# Side-chain swaps in a minibinder against an MPN domain protein

How can a binder cover oily side chains when charged ones crowd around them? This site on an MPN domain-containing protein from Alphaproteobacteria poses that problem, with aromatic rings lying among arginines and glutamates.

Target sequence: MNKSSALVVPRAVLAAVERAAEAAYPEEACGLLAGRRDGSGGLVVTGFRGSANVATTDRRETFEVDPAARFALMRELEGTGAEIVGHYHSHPDHPPEPSAQDLEHAYEPELVWLITTVAEGKAGSTRAFAVAADGSCFIALEIALGP

Starting 94-residue binder: MEEEEIEKIADKLYKLLKKALEESDKEYEIEVGKVKGFISIKDNILRLAAYVIDKKSKKPDIEIFINVEDYDDEMLKFVVKYFAKLLYNAAKKQ

Computed backbone of the complex, before any changes:
Amino acid sequence: MNKSSALVVPRAVLAAVERAAEAAYPEEACGLLAGRRDGSGGLVVTGFRGSANVATTDRRETFEVDPAARFALMRELEGTGAEIVGHYHSHPDHPPEPSAQDLEHAYEPELVWLITTVAEGKAGSTRAFAVAADGSCFIALEIALGP
Amino acid sequence: MEEEEIEKIADKLYKLLKKALEESDKEYEIEVGKVKGFISIKDNILRLAAYVIDKKSKKPDIEIFINVEDYDDEMLKFVVKYFAKLLYNAAKKQ
């Protein structure tokens, strides 16, 4: 059970995610998080990879990571000890909280979610979430800023 | 366990991928619980799609497009294993 559950995010990664959120406004930004699991409850983000938002519906309210970005990152991480541990996206003009629709489509329950709110092109807060072990809801995670 | 079930699905998908590589423009199906998956290749574009069988939506619940020219066989195995995981988890949510 990995919910003990500090999510360590390097300051540079958080800044880059927030910058990506601003750049995509009024559409949702998205991308992937690389990191390492320590097996006893810690998760450390070590990098990120931005993605085009390839959703075919209203991209102001939906996101879809480009499969090419996912598999490029997987290839890059081979042999490094890091893996894809999560994804990030932004909520233009909405709170940084996952929706019921997000839960319904969470087909990778082991991944953490970073969500950044953006108001009028300015990044606000970023929050982190994991899917509960039984799949019934999202659980908020504490972000610990790392070097 | 869960990983063993995902590997079984991935093995089936890999066989369908091989068929799709030999016979382009044909669509192959797999069922995992209440989820129907589709695999096809057209013009070097691999399409992987999944639908919840009893859902009224015309849009797939999962859809992935990959240019097979960008991937060696080992990476295509990762692609189908990833899709197998998605099918398994989608079926589990039903």

Nothing here is measured in a lab: both the structures and the effect of each swap are computed.

The target offers a helical stretch bearing Phe71, Met74 and Arg75, and a loop bearing Tyr107 and Glu108. The binder meets them mainly with its second helix and fourth strand. Each mutant is compared with the parent sequence, meaning the best design so far.

## p.Phe78Leu

What happens when leucine replaces a ring on the binder's second helix? The swap is expected to help, and the mutant becomes the parent sequence. Phe78 lies against the target's Glu78, whereas Leu78 reaches the target's Met74. Methionine is probably a better partner for a nonpolar side chain than a carboxylate is.

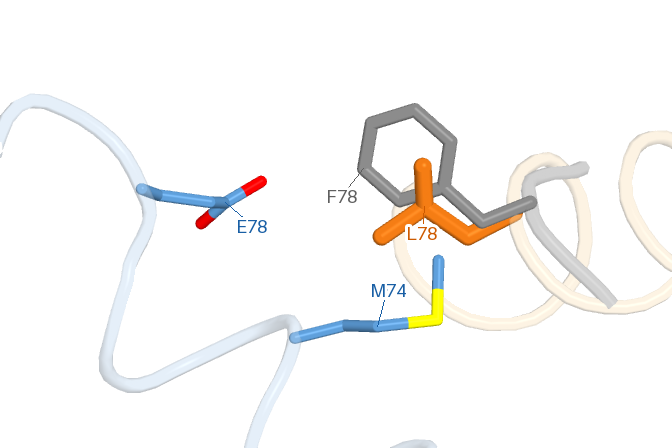
Binder swap p.Phe78Leu by target Met74 and Glu78, with the old side chain gray, the new one orange and target residues blue. Here and below, any dashes link polar atoms that lie close in one sampled model; the description keeps to bonds found in a majority of the models.

## p.Met75Gln

Can glutamine stand in for methionine on the same helix? This is predicted to be harmful, so Met75 stays. Methionine touches the target's Phe71 and Arg75, but glutamine keeps only Arg75. Although similar in length, its polar amide presumably makes a poor cover for the ring.

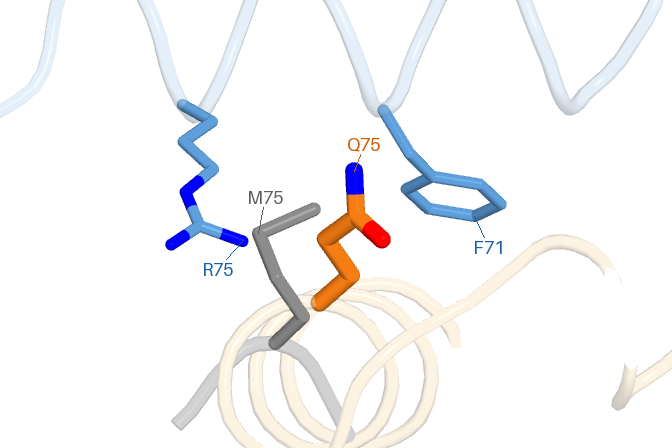
Binder swap p.Met75Gln by target Phe71 and Arg75.

## p.Asp61Tyr

How does a tyrosine fare on the fourth strand? It is expected to hurt and is dropped. Asp61 only grazes the target's His105 and Tyr107, while the new ring rests against Tyr107. That added contact does not explain the setback.

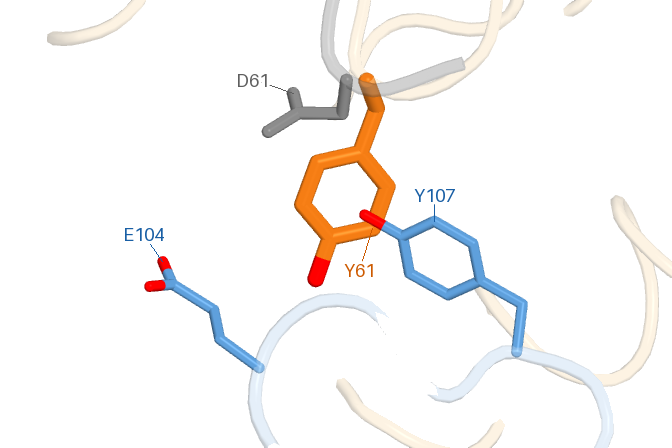
Binder swap p.Asp61Tyr by target Glu104 and Tyr107.

## p.Asp61Glu

What about lengthening the same aspartate by one carbon? The swap is predicted to be helpful, and Glu61 joins Leu78 in the parent sequence. Glutamate both leans on the target's Tyr107 and hydrogen-bonds to it. The extra reach likely brings the carboxylate into bonding range.

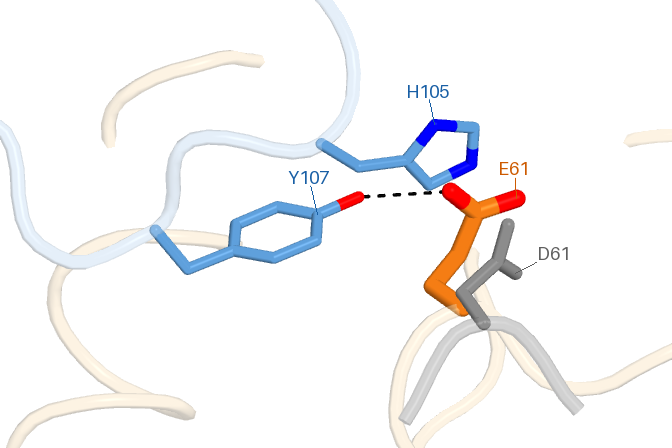
Binder swap p.Asp61Glu by target His105 and Tyr107.

## p.Met75Leu

Can leucine take methionine's place? The change is predicted to be harmless, but with no clear gain the parent sequence keeps Met75. Leucine preserves the contacts with the target's Phe71 and Arg75, suggesting that nonpolar bulk matters more here than sulfur does.

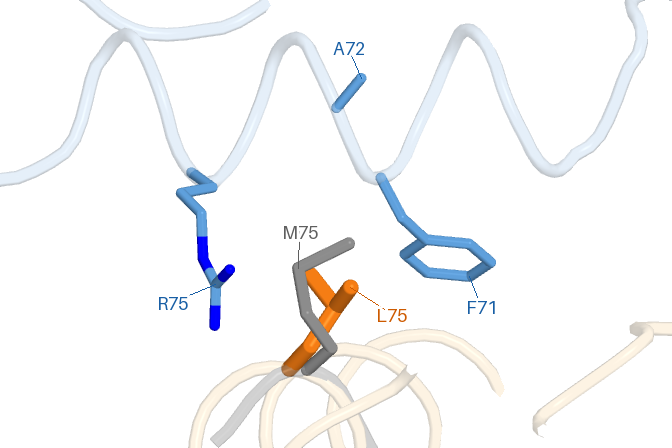
Binder swap p.Met75Leu by target Phe71, Ala72 and Arg75.

## p.Met75Gln, p.Leu78Phe, p.Tyr82Glu and p.Lys85Arg

What comes of making these swaps together along the second helix? They are expected to hurt badly and are discarded. The mutant cannot be placed reliably on the target, so its contacts are unknown.

In the parent sequence, Tyr82 hydrogen-bonds to the target's Arg70 and Glu108 and touches Phe71, while Lys85 forms salt bridges with Glu108 and Glu110. Glu82 would remove a ring and might repel Glu108. However, Gln75 and Phe78 have each fared worse than the residues they replace, so no single swap can take the blame.

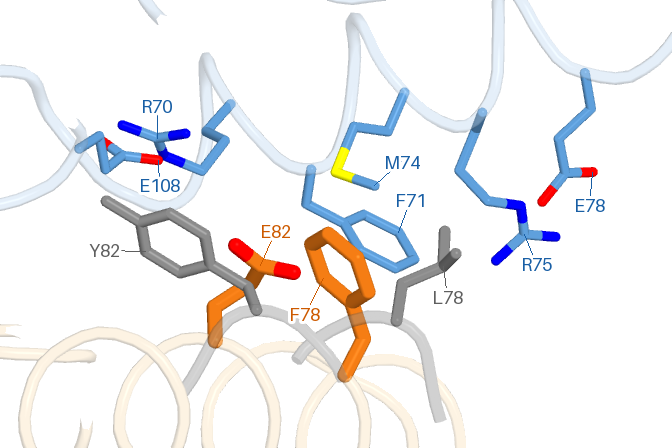
Binder swaps p.Tyr82Glu and p.Leu78Phe by target Arg70, Phe71, Met74, Arg75, Glu78 and Glu108.

## p.Phe65Lys

Does it matter if a ring on the fourth strand becomes a charge? The predicted effect is neutral, and the parent sequence stands. Either side chain merely brushes the target's Pro67, which may explain the tolerance. The binder's Leu78 also loses its contacts in this model, without an evident cost.

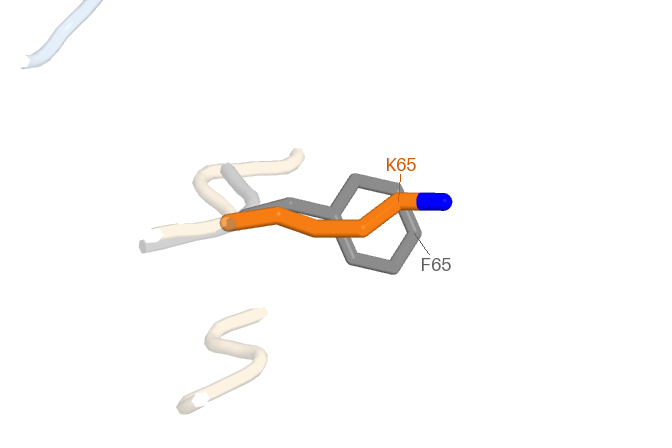
Close-up of binder swap p.Phe65Lys, with no target residue near enough to draw.

## p.Ile64Val

What if the neighboring isoleucine loses a carbon? This is expected to make little difference and is not adopted. Valine still meets the target's Pro67, so a smaller nonpolar group seems sufficient. Elsewhere, the binder's Tyr82 loses its hydrogen bond to target Arg70, and contact with Tyr107 shifts partly from binder Glu61 to Asn89.

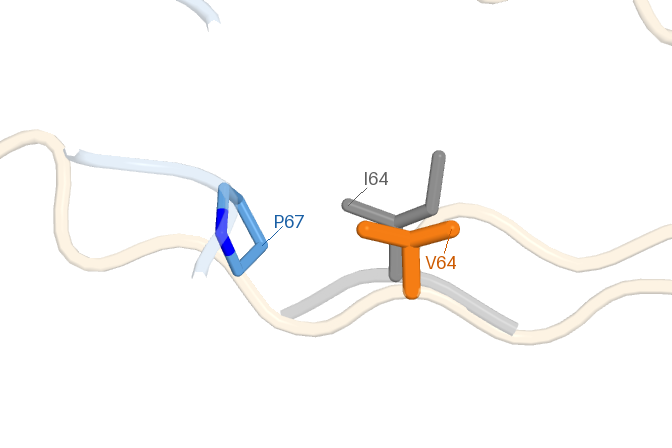
Binder swap p.Ile64Val by target Pro67.

## p.Ile62Glu, p.Ile64Met, p.Leu78Gly and p.Ala90Val

How does changing strand and helix together turn out? The combination is predicted to be harmful, and none of it is kept. Glu62 and Val90 still touch the target's Tyr107, and Met64 adds Phe71 to its Pro67 contact. Gly78, however, gives up leucine's hold on the target's Met74, Arg75 and Glu78, and binder Lys55 loses its salt bridge to target Glu104. Glycine also tends to destabilize helices, making it a plausible but unproven culprit.

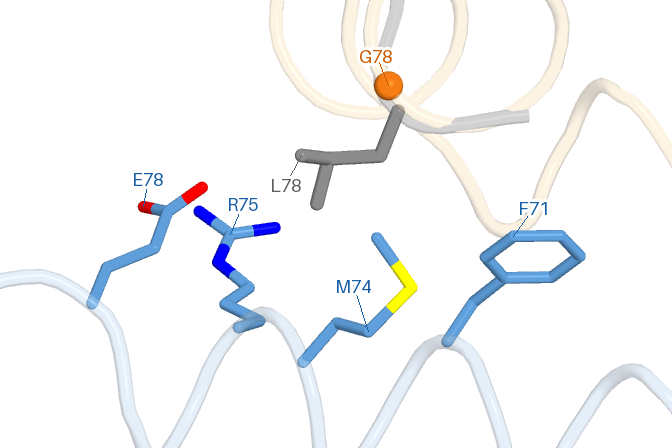
Binder swap p.Leu78Gly by target Phe71, Met74, Arg75 and Glu78.

## p.Met75Gln with Glu61 in place

Does glutamine behave differently now that the parent sequence carries Glu61? It is expected to hurt, this time severely, and Met75 remains. Contact with the target's Phe71 again disappears, and the binder's Leu78 also lets go of target Arg75 and Glu78. That wider loosening may account for the larger penalty.

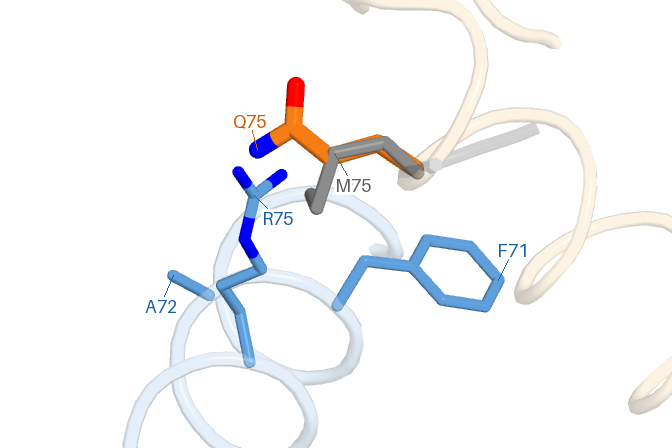
Binder swap p.Met75Gln by target Phe71, Ala72 and Arg75.

## p.Tyr71Val

What does valine do in the loop before the second helix? The prediction is that it hurts, so tyrosine is retained. In the parent sequence, the binder's Tyr71 lightly touches the target's Ala68 and Phe71, whereas valine makes no lasting contact. The larger ring may help shelter the edge of this nonpolar patch.

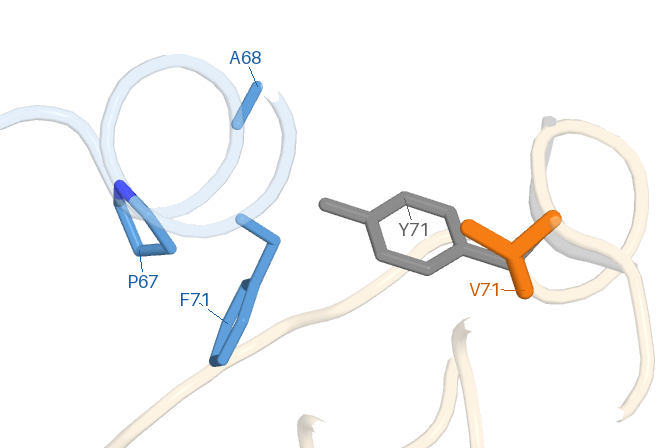
Binder swap p.Tyr71Val by target Pro67, Ala68 and Phe71.

## p.Glu61Ile, p.Glu63Tyr, p.Phe65Arg and p.Met75Asp

What follows from redistributing charge over these positions? The mutant is set aside, as the swaps are predicted to be very harmful. Ile61 cannot keep the hydrogen bond to the target's Tyr107, while positions 63 and 65 stay marginal. Asp75 gains a salt bridge to the target's Arg75 but abandons Phe71, and the binder's Asp72 loses its own bridge to that arginine. The new bridge thus seems only to replace an old one, though the individual effects cannot be separated.

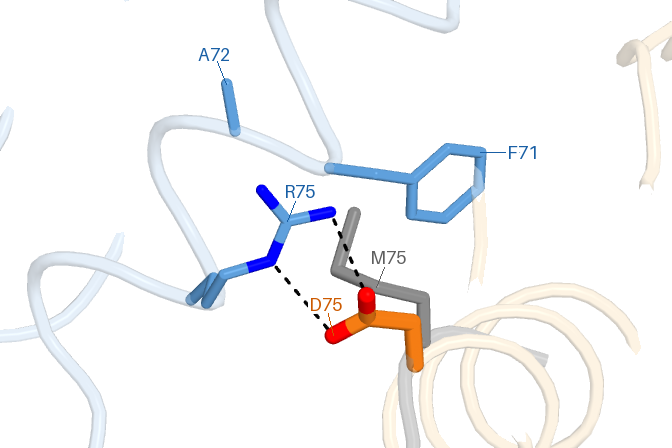
Binder swap p.Met75Asp by target Phe71, Ala72 and Arg75.

## p.Asp72Gln, p.Leu78Ile, p.Tyr82Asn and p.Lys85Arg

How does this set, in and just before the second helix, perform? It is expected to hurt greatly and goes no further. No trustworthy arrangement of the complex emerges. Gln72 lacks the charge that paired with the target's Arg75, and Asn82 is probably too short to span Arg70, Phe71 and Glu108. Both mutants that replace Tyr82 also carry Arg85, so neither isolates the tyrosine's role.

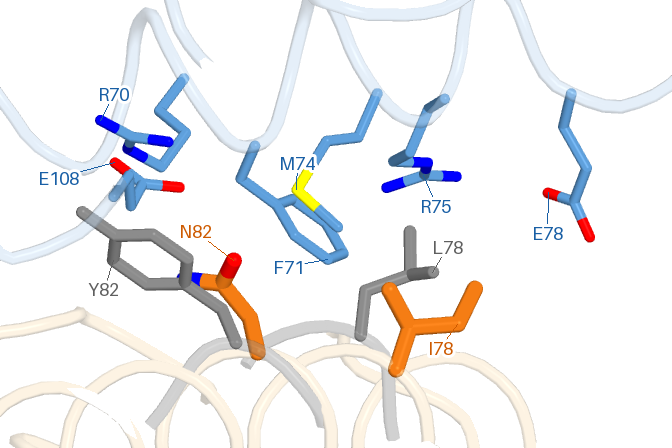
Binder swaps p.Leu78Ile and p.Tyr82Asn by target Arg70, Phe71, Met74, Arg75, Glu78 and Glu108.

## p.Glu61Trp

What does the largest side chain do at position 61? Tryptophan is predicted to be strongly harmful, leaving Glu61 in place. It touches the target's Tyr107 without the hydrogen bond, and the salt bridge from binder Lys55 to target Glu104 disappears. Together with the tyrosine result, this suggests that a bulky ring fits poorly here.

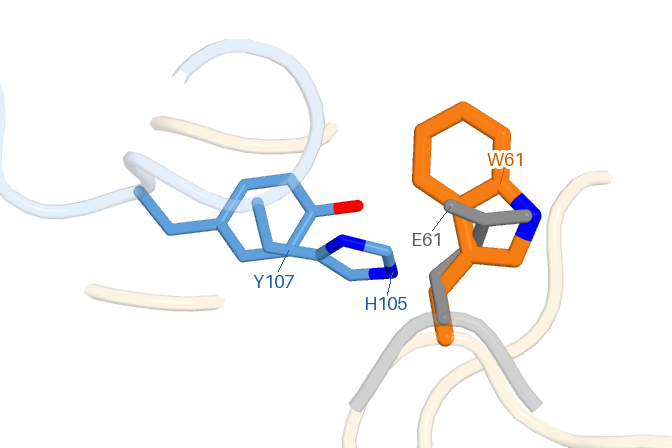
Binder swap p.Glu61Trp by target His105 and Tyr107.

## p.Leu78Ala

Is a methyl group enough at position 78? Alanine is expected to hurt, and the parent sequence keeps leucine. Leu78 nestles against the target's Met74, Arg75 and Glu78, while alanine only skims Phe71 and Met74. Small gains elsewhere do not compensate. Since alanine suits helices, lost packing is the likelier cause.

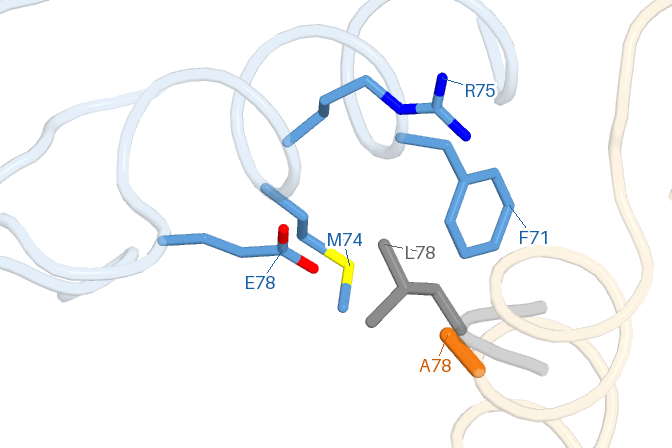
Binder swap p.Leu78Ala by target Phe71, Met74, Arg75 and Glu78.

## p.Glu74Asp, p.Met75Leu, p.Leu78Ile and p.Ala90Ile

What do these swaps along the second helix add up to? Together they are expected to help, and all enter the parent sequence. Leu75 and Ile78 preserve their predecessors' contacts, and Ile90 offers a larger side chain to the target's Tyr107. Asp74 gives up a salt bridge with target Arg75 but also avoids a close approach to the like-charged Glu78. Meanwhile, binder Tyr82 gains target Met74, and binder Leu86 loses Tyr107.

Less repulsion and a snugger fit could both contribute. Leu75 alone was neutral, and the others are not isolated, so the credit belongs to the set.

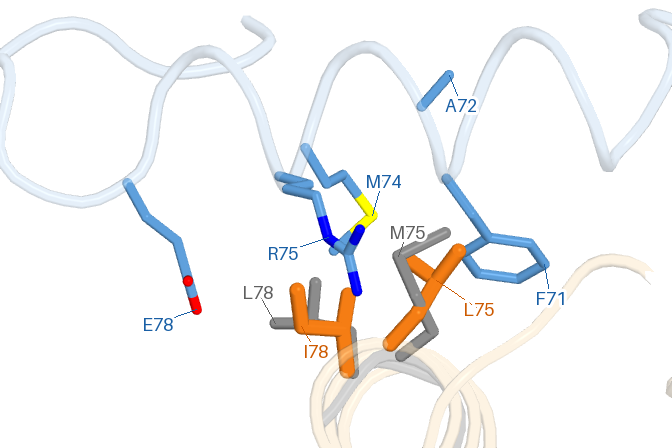
Binder swaps p.Leu78Ile and p.Met75Leu by target Phe71, Ala72, Met74, Arg75 and Glu78.

## What this target wants

The best design overall carries p.Asp61Glu, p.Glu74Asp, p.Met75Leu, p.Phe78Ile and p.Ala90Ile. It is predicted to be far better than the start, with a confidently modelled interface.

Final binder sequence: MEEEEIEKIADKLYKLLKKALEESDKEYEIEVGKVKGFISIKDNILRLAAYVIDKKSKKPEIEIFINVEDYDDDLLKIVVKYFAKLLYNIAKKQ

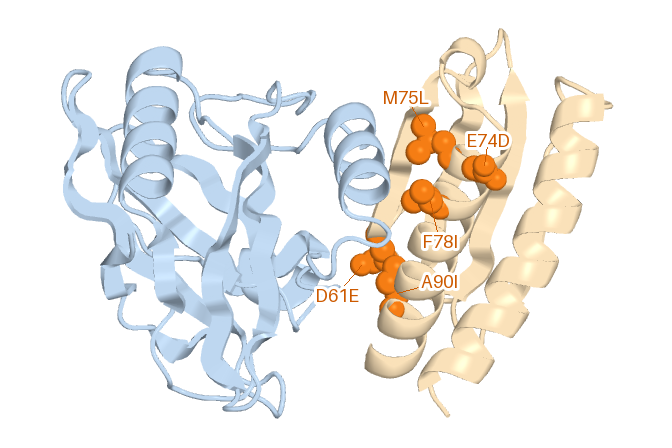
The whole final complex, with the target pale blue, the binder pale orange and side chains that differ from the start as orange spheres.

The predictions favor nonpolar cover for the target's Phe71 and Met74: methionine or leucine at binder position 75, and leucine or isoleucine at 78, supported by Ile66, Tyr71 and Val79. At the target's Tyr107, they favor a hydrogen-bonding glutamate at binder position 61, with Ile62 and Ile90 alongside.

The best models also retain binder Tyr82 between target Arg70 and Glu108, Asp72 paired with Arg75, and Lys85 paired with Glu108 and Glu110, although none of these is tested alone. Binder position 65 tolerates lysine, and 64 tolerates valine.

The predictions argue against polar side chains at binder position 75, tiny ones or phenylalanine at 78, large rings at 61, valine at 71, and replacing Tyr82 and Lys85 together.